A phenylalanine on one of the target's β-strands is the most distinctive residue of this site, an aromatic ring with a leucine nearby, small polar residues around it and acidic side chains off to one side. The target is a gp53-like domain-containing protein from Pseudomonas fluorescens, possibly a single domain of it, and the binder is a nanobody. All the structures and binding effects described here come from computer prediction, and none from experiment.

Target sequence: MAANGWRLDKATGLLEQWGSGFCGAESTSAAIDFPTPFAEVYNCFGNKVTPNNQDNDGNASGALAISATQYQLFNDSFTFGATIHWRALGKAPGY

Starting nanobody, numbered sequentially along the chain: EVQLVESGGGLVQAGGSLRLSCVASGISISRALLAWYRQPPGNERDWVATIFRSSTNYADSVKGRFTVSRDNAKNTLYLQMNSLEPEDTATYYCWDNKHRIWGQGTLVTVSS

Structure prediction before any mutation:
Amino acid sequence: MAANGWRLDKATGLLEQWGSGFCGAESTSAAIDFPTPFAEVYNCFGNKVTPNNQDNDGNASGALAISATQYQLFNDSFTFGATIHWRALGKAPGY
Amino acid sequence: EVQLVESGGGLVQAGGSLRLSCVASGISISRALLAWYRQPPGNERDWVATIFRSSTNYADSVKGRFTVSRDNAKNTLYLQMNSLEPEDTATYYCWDNKHRIWGQGTLVTVSS
């Protein structure tokens, strides 16, 4: 399992989270829980890891927050599954 | 300009079925990441399902009852809703991830 984590700036309530996961060719993942829930997600994005410099075909891959508690990975590569590394920023609960 | 237009909502009794449509213009749905969301009266919008290429994913609350599909020739996304429950009452929206665009919504009311 890739390292997943989060960090809270207690002064502001800014919550950063990160992780990675596999996503098959031309697919999305199931809904995946964030390591800790947000109250509000400001942005969520991802990038695929391309072994041996293979990712220059212009396809769309990444991550999207589907709610304050869950995200999905997506990969539009025609040929290969890939590991998607993602980050999310938002507001922690209670702020 | 990208536009999504939902239709097919209405009043249905519990246990019934409905099929919602979302007609897209300005994008090709065959390559788009699209989703269905719903907003129950007085509540926030909840994720229902995502479709991307041949991959589909559903919220736990609708798995086994709802099916998303598309007709590429009509550039239309569908949501087939079976075994409807009163808790499924909501305005249903389709959403395009790339452009961050919602349709106007279509109301589904499930009576007991």
């Amino acid at each position: 399992m890739a390292a997943n984590g989060w960090r809270l700036d207690k002064a502001t309530g800014l919550l950063e989270q990160w992780g990675s996961g596999f996503c098959g060719a031309e697919s999305t993942s199931a809904a995946i829980d964030f390591p800790t829930p947000f109250a509000e997600v400001y942005n969520c994005f991802g990038n695929k890891v391309t072994p041996n410099n293979q990712d220059n075909d212009g396809n769309a891959s990444g991550a999207l927050a589907i709610s304050a508690t869950q995200y999905q990975l997506f990969n539009d590569s025609f040929t290969f599954g890939a590991t998607i590394h993602w980050r999310a920023l938002g507001k922690a609960p209670g702020y | 300009e990208v536009q999504l237009v939902e239709s097919g909502g209405g009043l249905v009794q519990a246990g019934g079925s409905l099929r919602l449509s979302c007609v897209a213009s300005g994008i090709s749905i065959s390559r788009a990441l699209l989703a269905w969301y719903r907003q129950p009266p007085g509540n926030e919008r909840d994720w229902v399902a995502t479709i991307f290429r041949s991959s589909t994913n559903y919220a736990d609350s609708v798995k086994g009852r709802f099916t998303v599909s598309r007709d590429n020739a009509k550039n239309t996304l569908y949501l087939q809703m079976n075994s409807l429950e009163p808790e499924d009452t909501a305005t249903y929206y389709c959403w395009d991830n790339k452009h961050r665009i919602w349709g106007q919504g279509t109301l589904v009311t499930v009576s007991s």

The phenylalanine is target F74. In the starting model, binder L33 in CDR1 rests against F74 and L64, and R31 forms a salt bridge with D76. CDR2 runs along target residues 26 to 30, while the framework's Y37 and W47 meet the loop at I66. Each variant is compared with the parent, the best design so far, and mutations carry forward only when the variant improves on it.

L33→A with R53→Y comes out far behind in the prediction. In the parent, L33 covers target L64 and F74, and R53 in CDR2 forms salt bridges with E26 and D76. The variant cannot be placed reliably on the target. It gives up both nonpolar bulk and a positive charge, and either loss could be responsible.

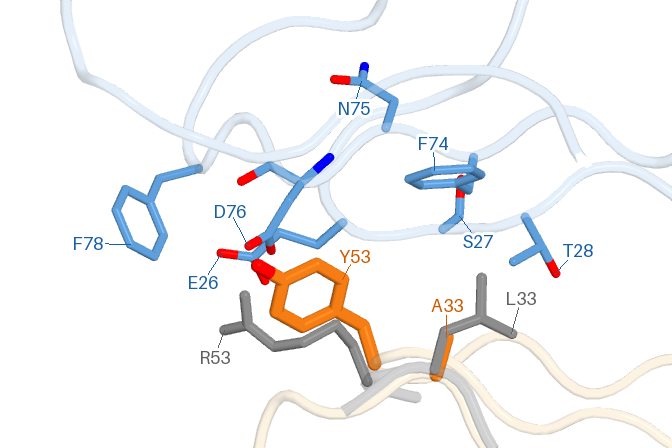
L33→A and R53→Y overlaid on the parent's pose near target E26, F74 and D76, with old side chains gray, new ones orange and target residues blue. In every panel, a dashed line is a polar contact in that particular model; the description keeps to bonds found in a majority of the models.

N57→H with N97→F is predicted to be helpful. In CDR2, N57 hydrogen-bonds to target T28 and the backbone of S29 and A30; histidine still bonds to T28 and S29 and also lays its ring against all three residues. In CDR3, N97 touches L64, whereas phenylalanine reaches I66 too, a natural match for these aliphatic side chains. Binder F52 loses touch with F74. The credit cannot be divided, and this variant becomes the parent.

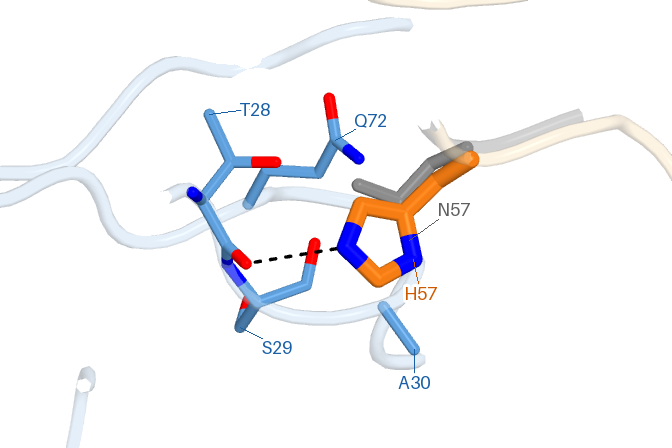
N57→H beside target T28, S29, A30 and Q72.

The pair F52→H and F97→I is predicted to be very harmful. F52 in CDR2 spreads across target E26, S27, T28 and D76, and F97 covers L64 and I66. No dependable binding geometry emerges for the variant, perhaps because a smaller, polar ring and a branched side chain cover these surfaces poorly.

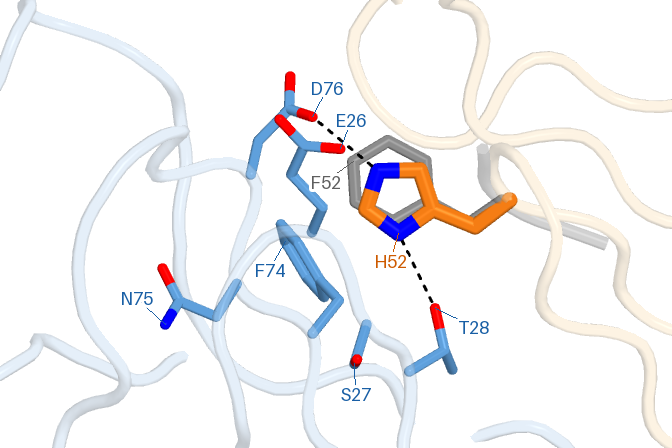
F52→H among target E26, S27, T28, F74 and D76.

With L33→S and R53→H, the design falls behind in the prediction. The nanobody docks differently, with S33 hydrogen-bonding to target D76 instead of covering L64 and F74. H53, probably mostly uncharged, loses the salt bridge to D76 and only grazes E26. A new hydrogen bond need not repay what is given up for it.

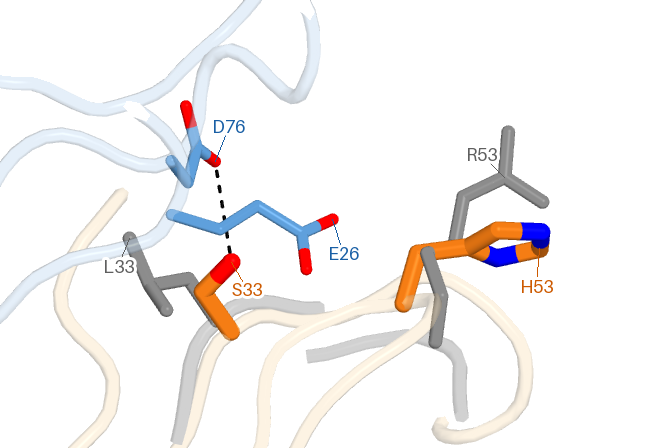
L33→S and R53→H near target E26 and D76, with the parent overlaid on the new pose.

Combining L33→N and F97→T puts the variant far behind in the prediction. Both parent residues lean on target L64, with L33 also meeting F74 and F97 meeting I66. The variant has no trustworthy pose, plausibly because polar groups now face the nonpolar patch from both positions.

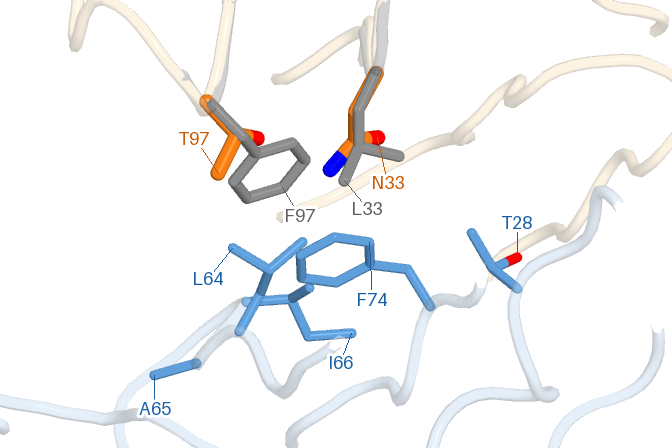
L33→N and F97→T overlaid on the parent's pose near target L64, I66 and F74.

T50→L together with F97→M is predicted to do serious harm. T50 in CDR2 sits against target Q72 and hydrogen-bonds to it. Leucine is larger and has no hydroxyl, while methionine replaces the ring over L64 and I66 with a flexible chain. The variant's placement is too uncertain to show which matters.

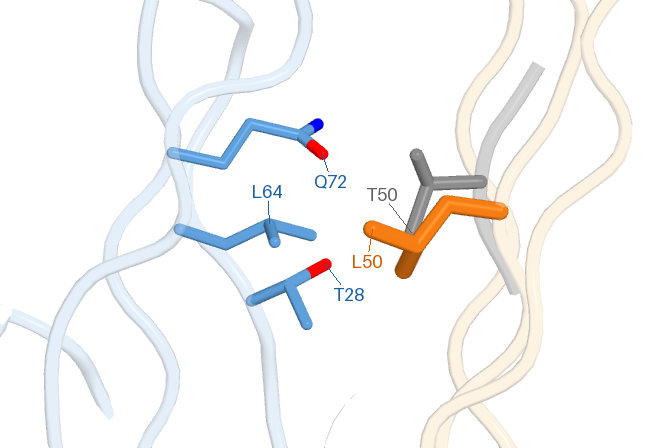
T50→L beside target T28, L64 and Q72.

S55→V and F97→V come out well behind in the prediction, a large setback. S55 in CDR2 hydrogen-bonds to both the side chain and the backbone of target T28; valine cannot, and keeps only the contact with S27. V97 touches L64 but falls short of I66, and binder L33 loses L64. Polar and nonpolar contacts thus weaken together.

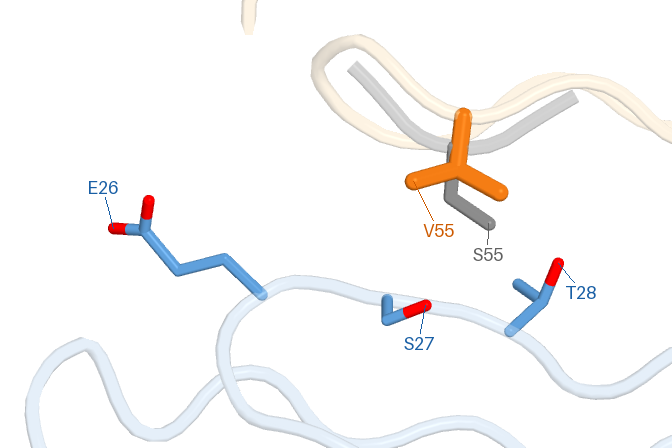
S55→V beside target E26, S27 and T28.

L33→I with R53→N is predicted to be harmless, leaving the design about level with the parent. Isoleucine covers target L64 and F74 as leucine does. Asparagine gives up the salt bridge to D76 but stays against E26 and hydrogen-bonds to its backbone. A charge at 53 therefore seems dispensable, at least in this pairing. Neither mutation is kept.

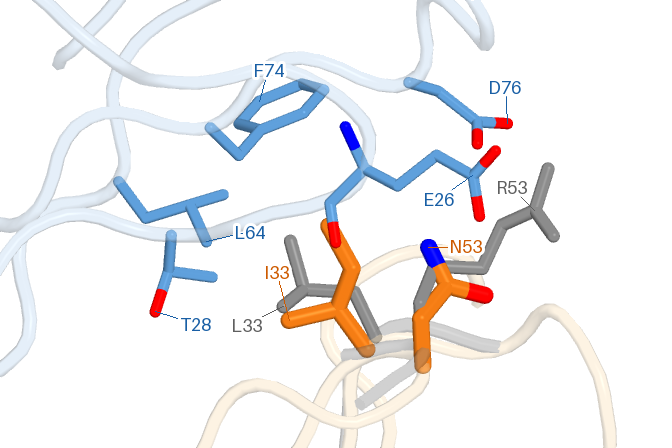
L33→I and R53→N among target E26, L64, F74 and D76.

For S55→R with F97→Y, the predicted harm is large. Arginine replaces the small serine bonded to target T28, and tyrosine adds a hydroxyl to the ring lying on L64 and I66. Crowding at either place is conceivable, but the variant yields no credible pose to inspect.

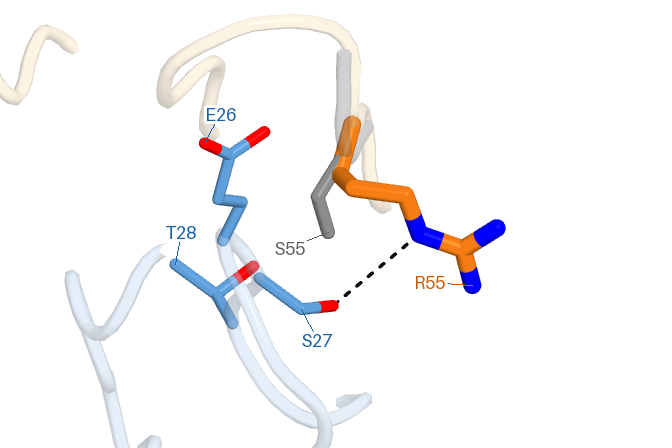
S55→R beside target E26, S27 and T28.

H57→N with F97→L comes out behind in the prediction. Asparagine retains hydrogen bonds to target T28 and S29 but lacks the ring's close fit along T28, S29 and A30. L97 meets L64 and F74 in place of L64 and I66, and binder L33 slips off L64. The result is consistent with a benefit from one or both rings.

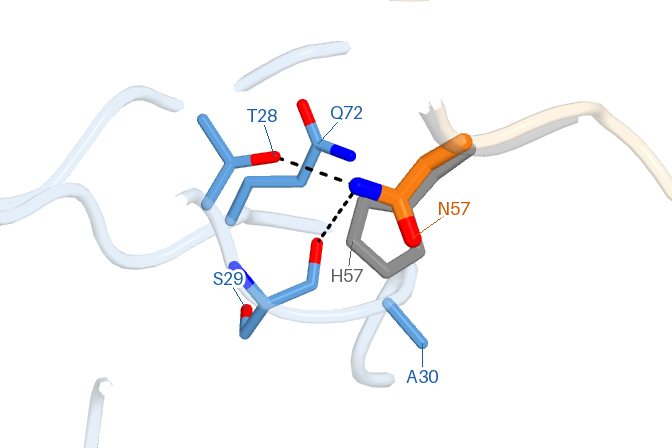
H57→N beside target T28, S29, A30 and Q72.

L33→R plus S55→G is predicted to be harmful. R33 abandons target L64 and F74 for a salt bridge with D76, and G55, lacking serine's bonds to T28, merely brushes E26. The whole nanobody shifts: Y37 and W47 lose their hold on I66, and W47 also leaves A31. New framework contacts, from Y37 to L64 and Q72 and from E44 to S67, apparently do not compensate.

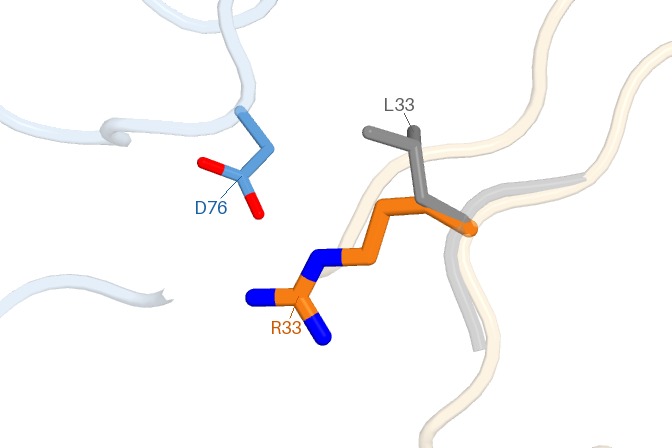
L33→R near target D76, with the parent overlaid on the new pose.

R31→Q with F97→D lands far behind in the prediction. In this parent R31 has only a glancing contact with target D76, whereas F97 lies on L64 and I66. The variant finds no convincing pose. Aspartate is the likelier culprit, since burying a charge against hydrocarbon is costly, though the pair does not isolate it.

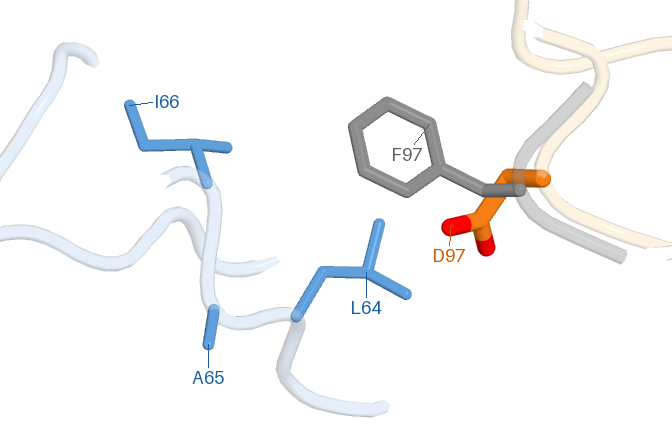
F97→D overlaid on the parent's pose near target L64, A65 and I66.

The prediction puts R53→K with F97→M about even with the parent. Lysine preserves arginine's contact with target E26 and its salt bridge to D76. M97 keeps L64 and trades I66 for F74, while binder W95 gains a contact with L64 and L33 loses one. The parent stays. Since methionine is tolerated here, T50→L is the more probable cause of the earlier setback with F97→M.

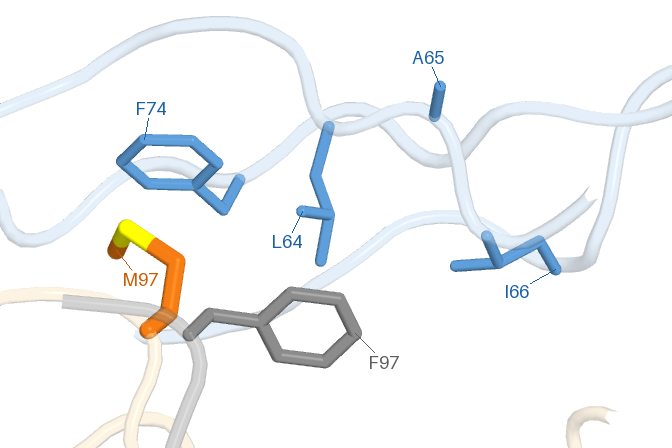
F97→M among target L64, A65, I66 and F74.

R53→K paired with R100→N comes out ahead in the prediction. K53 again meets target E26 and D76 as arginine does, and position 100 in CDR3 makes no lasting target contact before or after. The gains lie elsewhere: binder L33 reaches T28, W95 reaches L64 and F97 reaches F74. The mutated residues' own contacts do not explain the improvement. Both pass into the new parent.

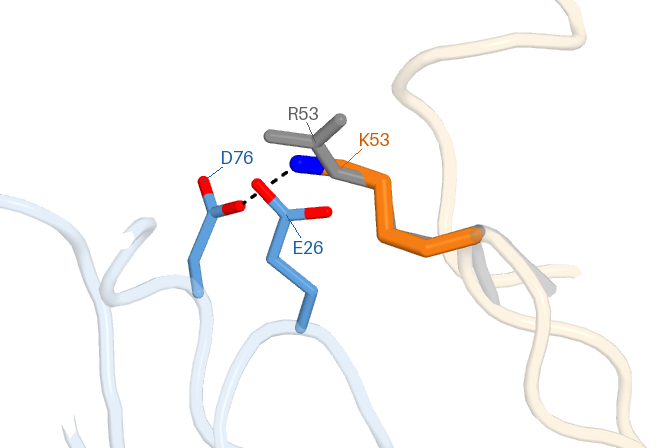
R53→K beside target E26 and D76.

T50→S with F52→V is predicted to be severely harmful. T50 fits against target Q72, and F52 now spans E26, S27, T28, F74 and D76. The variant's position on the target is unresolved. Serine keeps a hydroxyl, so the lost ring is the stronger suspect, in keeping with the result for the variant carrying F52→H.

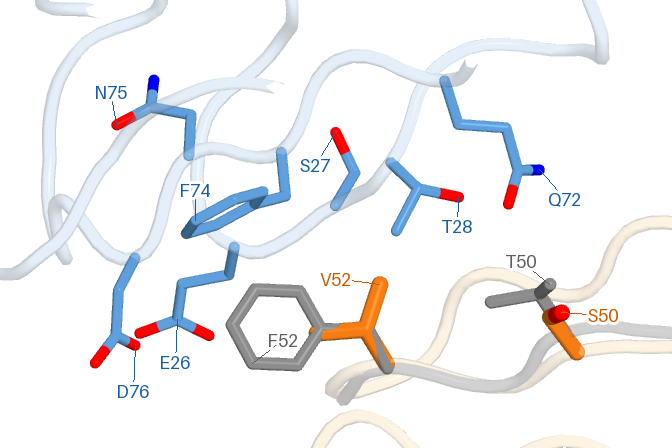
T50→S and F52→V overlaid on the parent's pose near target T28, Q72, F74 and D76.

I29→V with S54→K moves ahead in the prediction. Binder position 29 in CDR1 has no persistent target contact in either form. In CDR2, S54 only skims target E26, whereas K54 lies along it, forms a salt bridge with it and adds a backbone-to-backbone hydrogen bond. Lysine is the likely contributor, although it is not tested alone. Both mutations are kept.

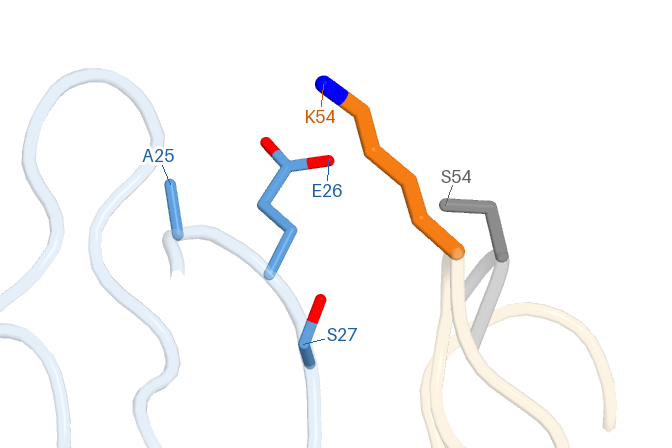
S54→K beside target A25, E26 and S27.

The best design overall carries I29→V, R53→K, S54→K, N57→H, N97→F and R100→N. It comes out far ahead of the start in the prediction, with a confidently modelled interface.

Final nanobody: EVQLVESGGGLVQAGGSLRLSCVASGISVSRALLAWYRQPPGNERDWVATIFKKSTHYADSVKGRFTVSRDNAKNTLYLQMNSLEPEDTATYYCWDFKHNIWGQGTLVTVSS

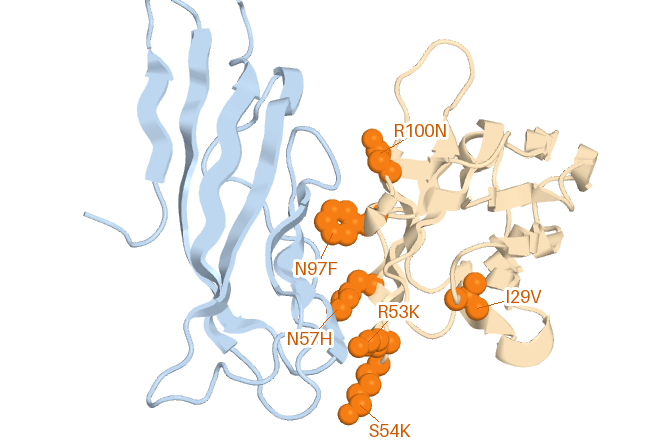
The final complex, with the target pale blue, the binder pale orange and the side chains that differ from the start as orange spheres.

The predictions favor a binder that covers target L64 and F74 with sizeable nonpolar side chains: leucine or isoleucine at 33, phenylalanine at 97 with methionine a possible substitute, and W95 alongside. They favor keeping the ring of F52 across S27, T28, F74 and D76. Along T28 to A30 they favor compact hydrogen-bonding residues, serine at 55 and histidine at 57, with threonine at 50 facing Q72. Lysines at 53 and 54 suit the acidic D76 and E26, though asparagine at 53 appears tolerable. Framework Y37 and W47 hold the I66 loop in the best model.

Because the mutations come in pairs, the cautions are inferences. The predictions argue against small, polar or charged residues at 33, against aspartate or β-branched residues at 97, and against replacing F52, S55 or T50. Above all, they disfavor giving up cover of the nonpolar patch for a new polar bond to D76.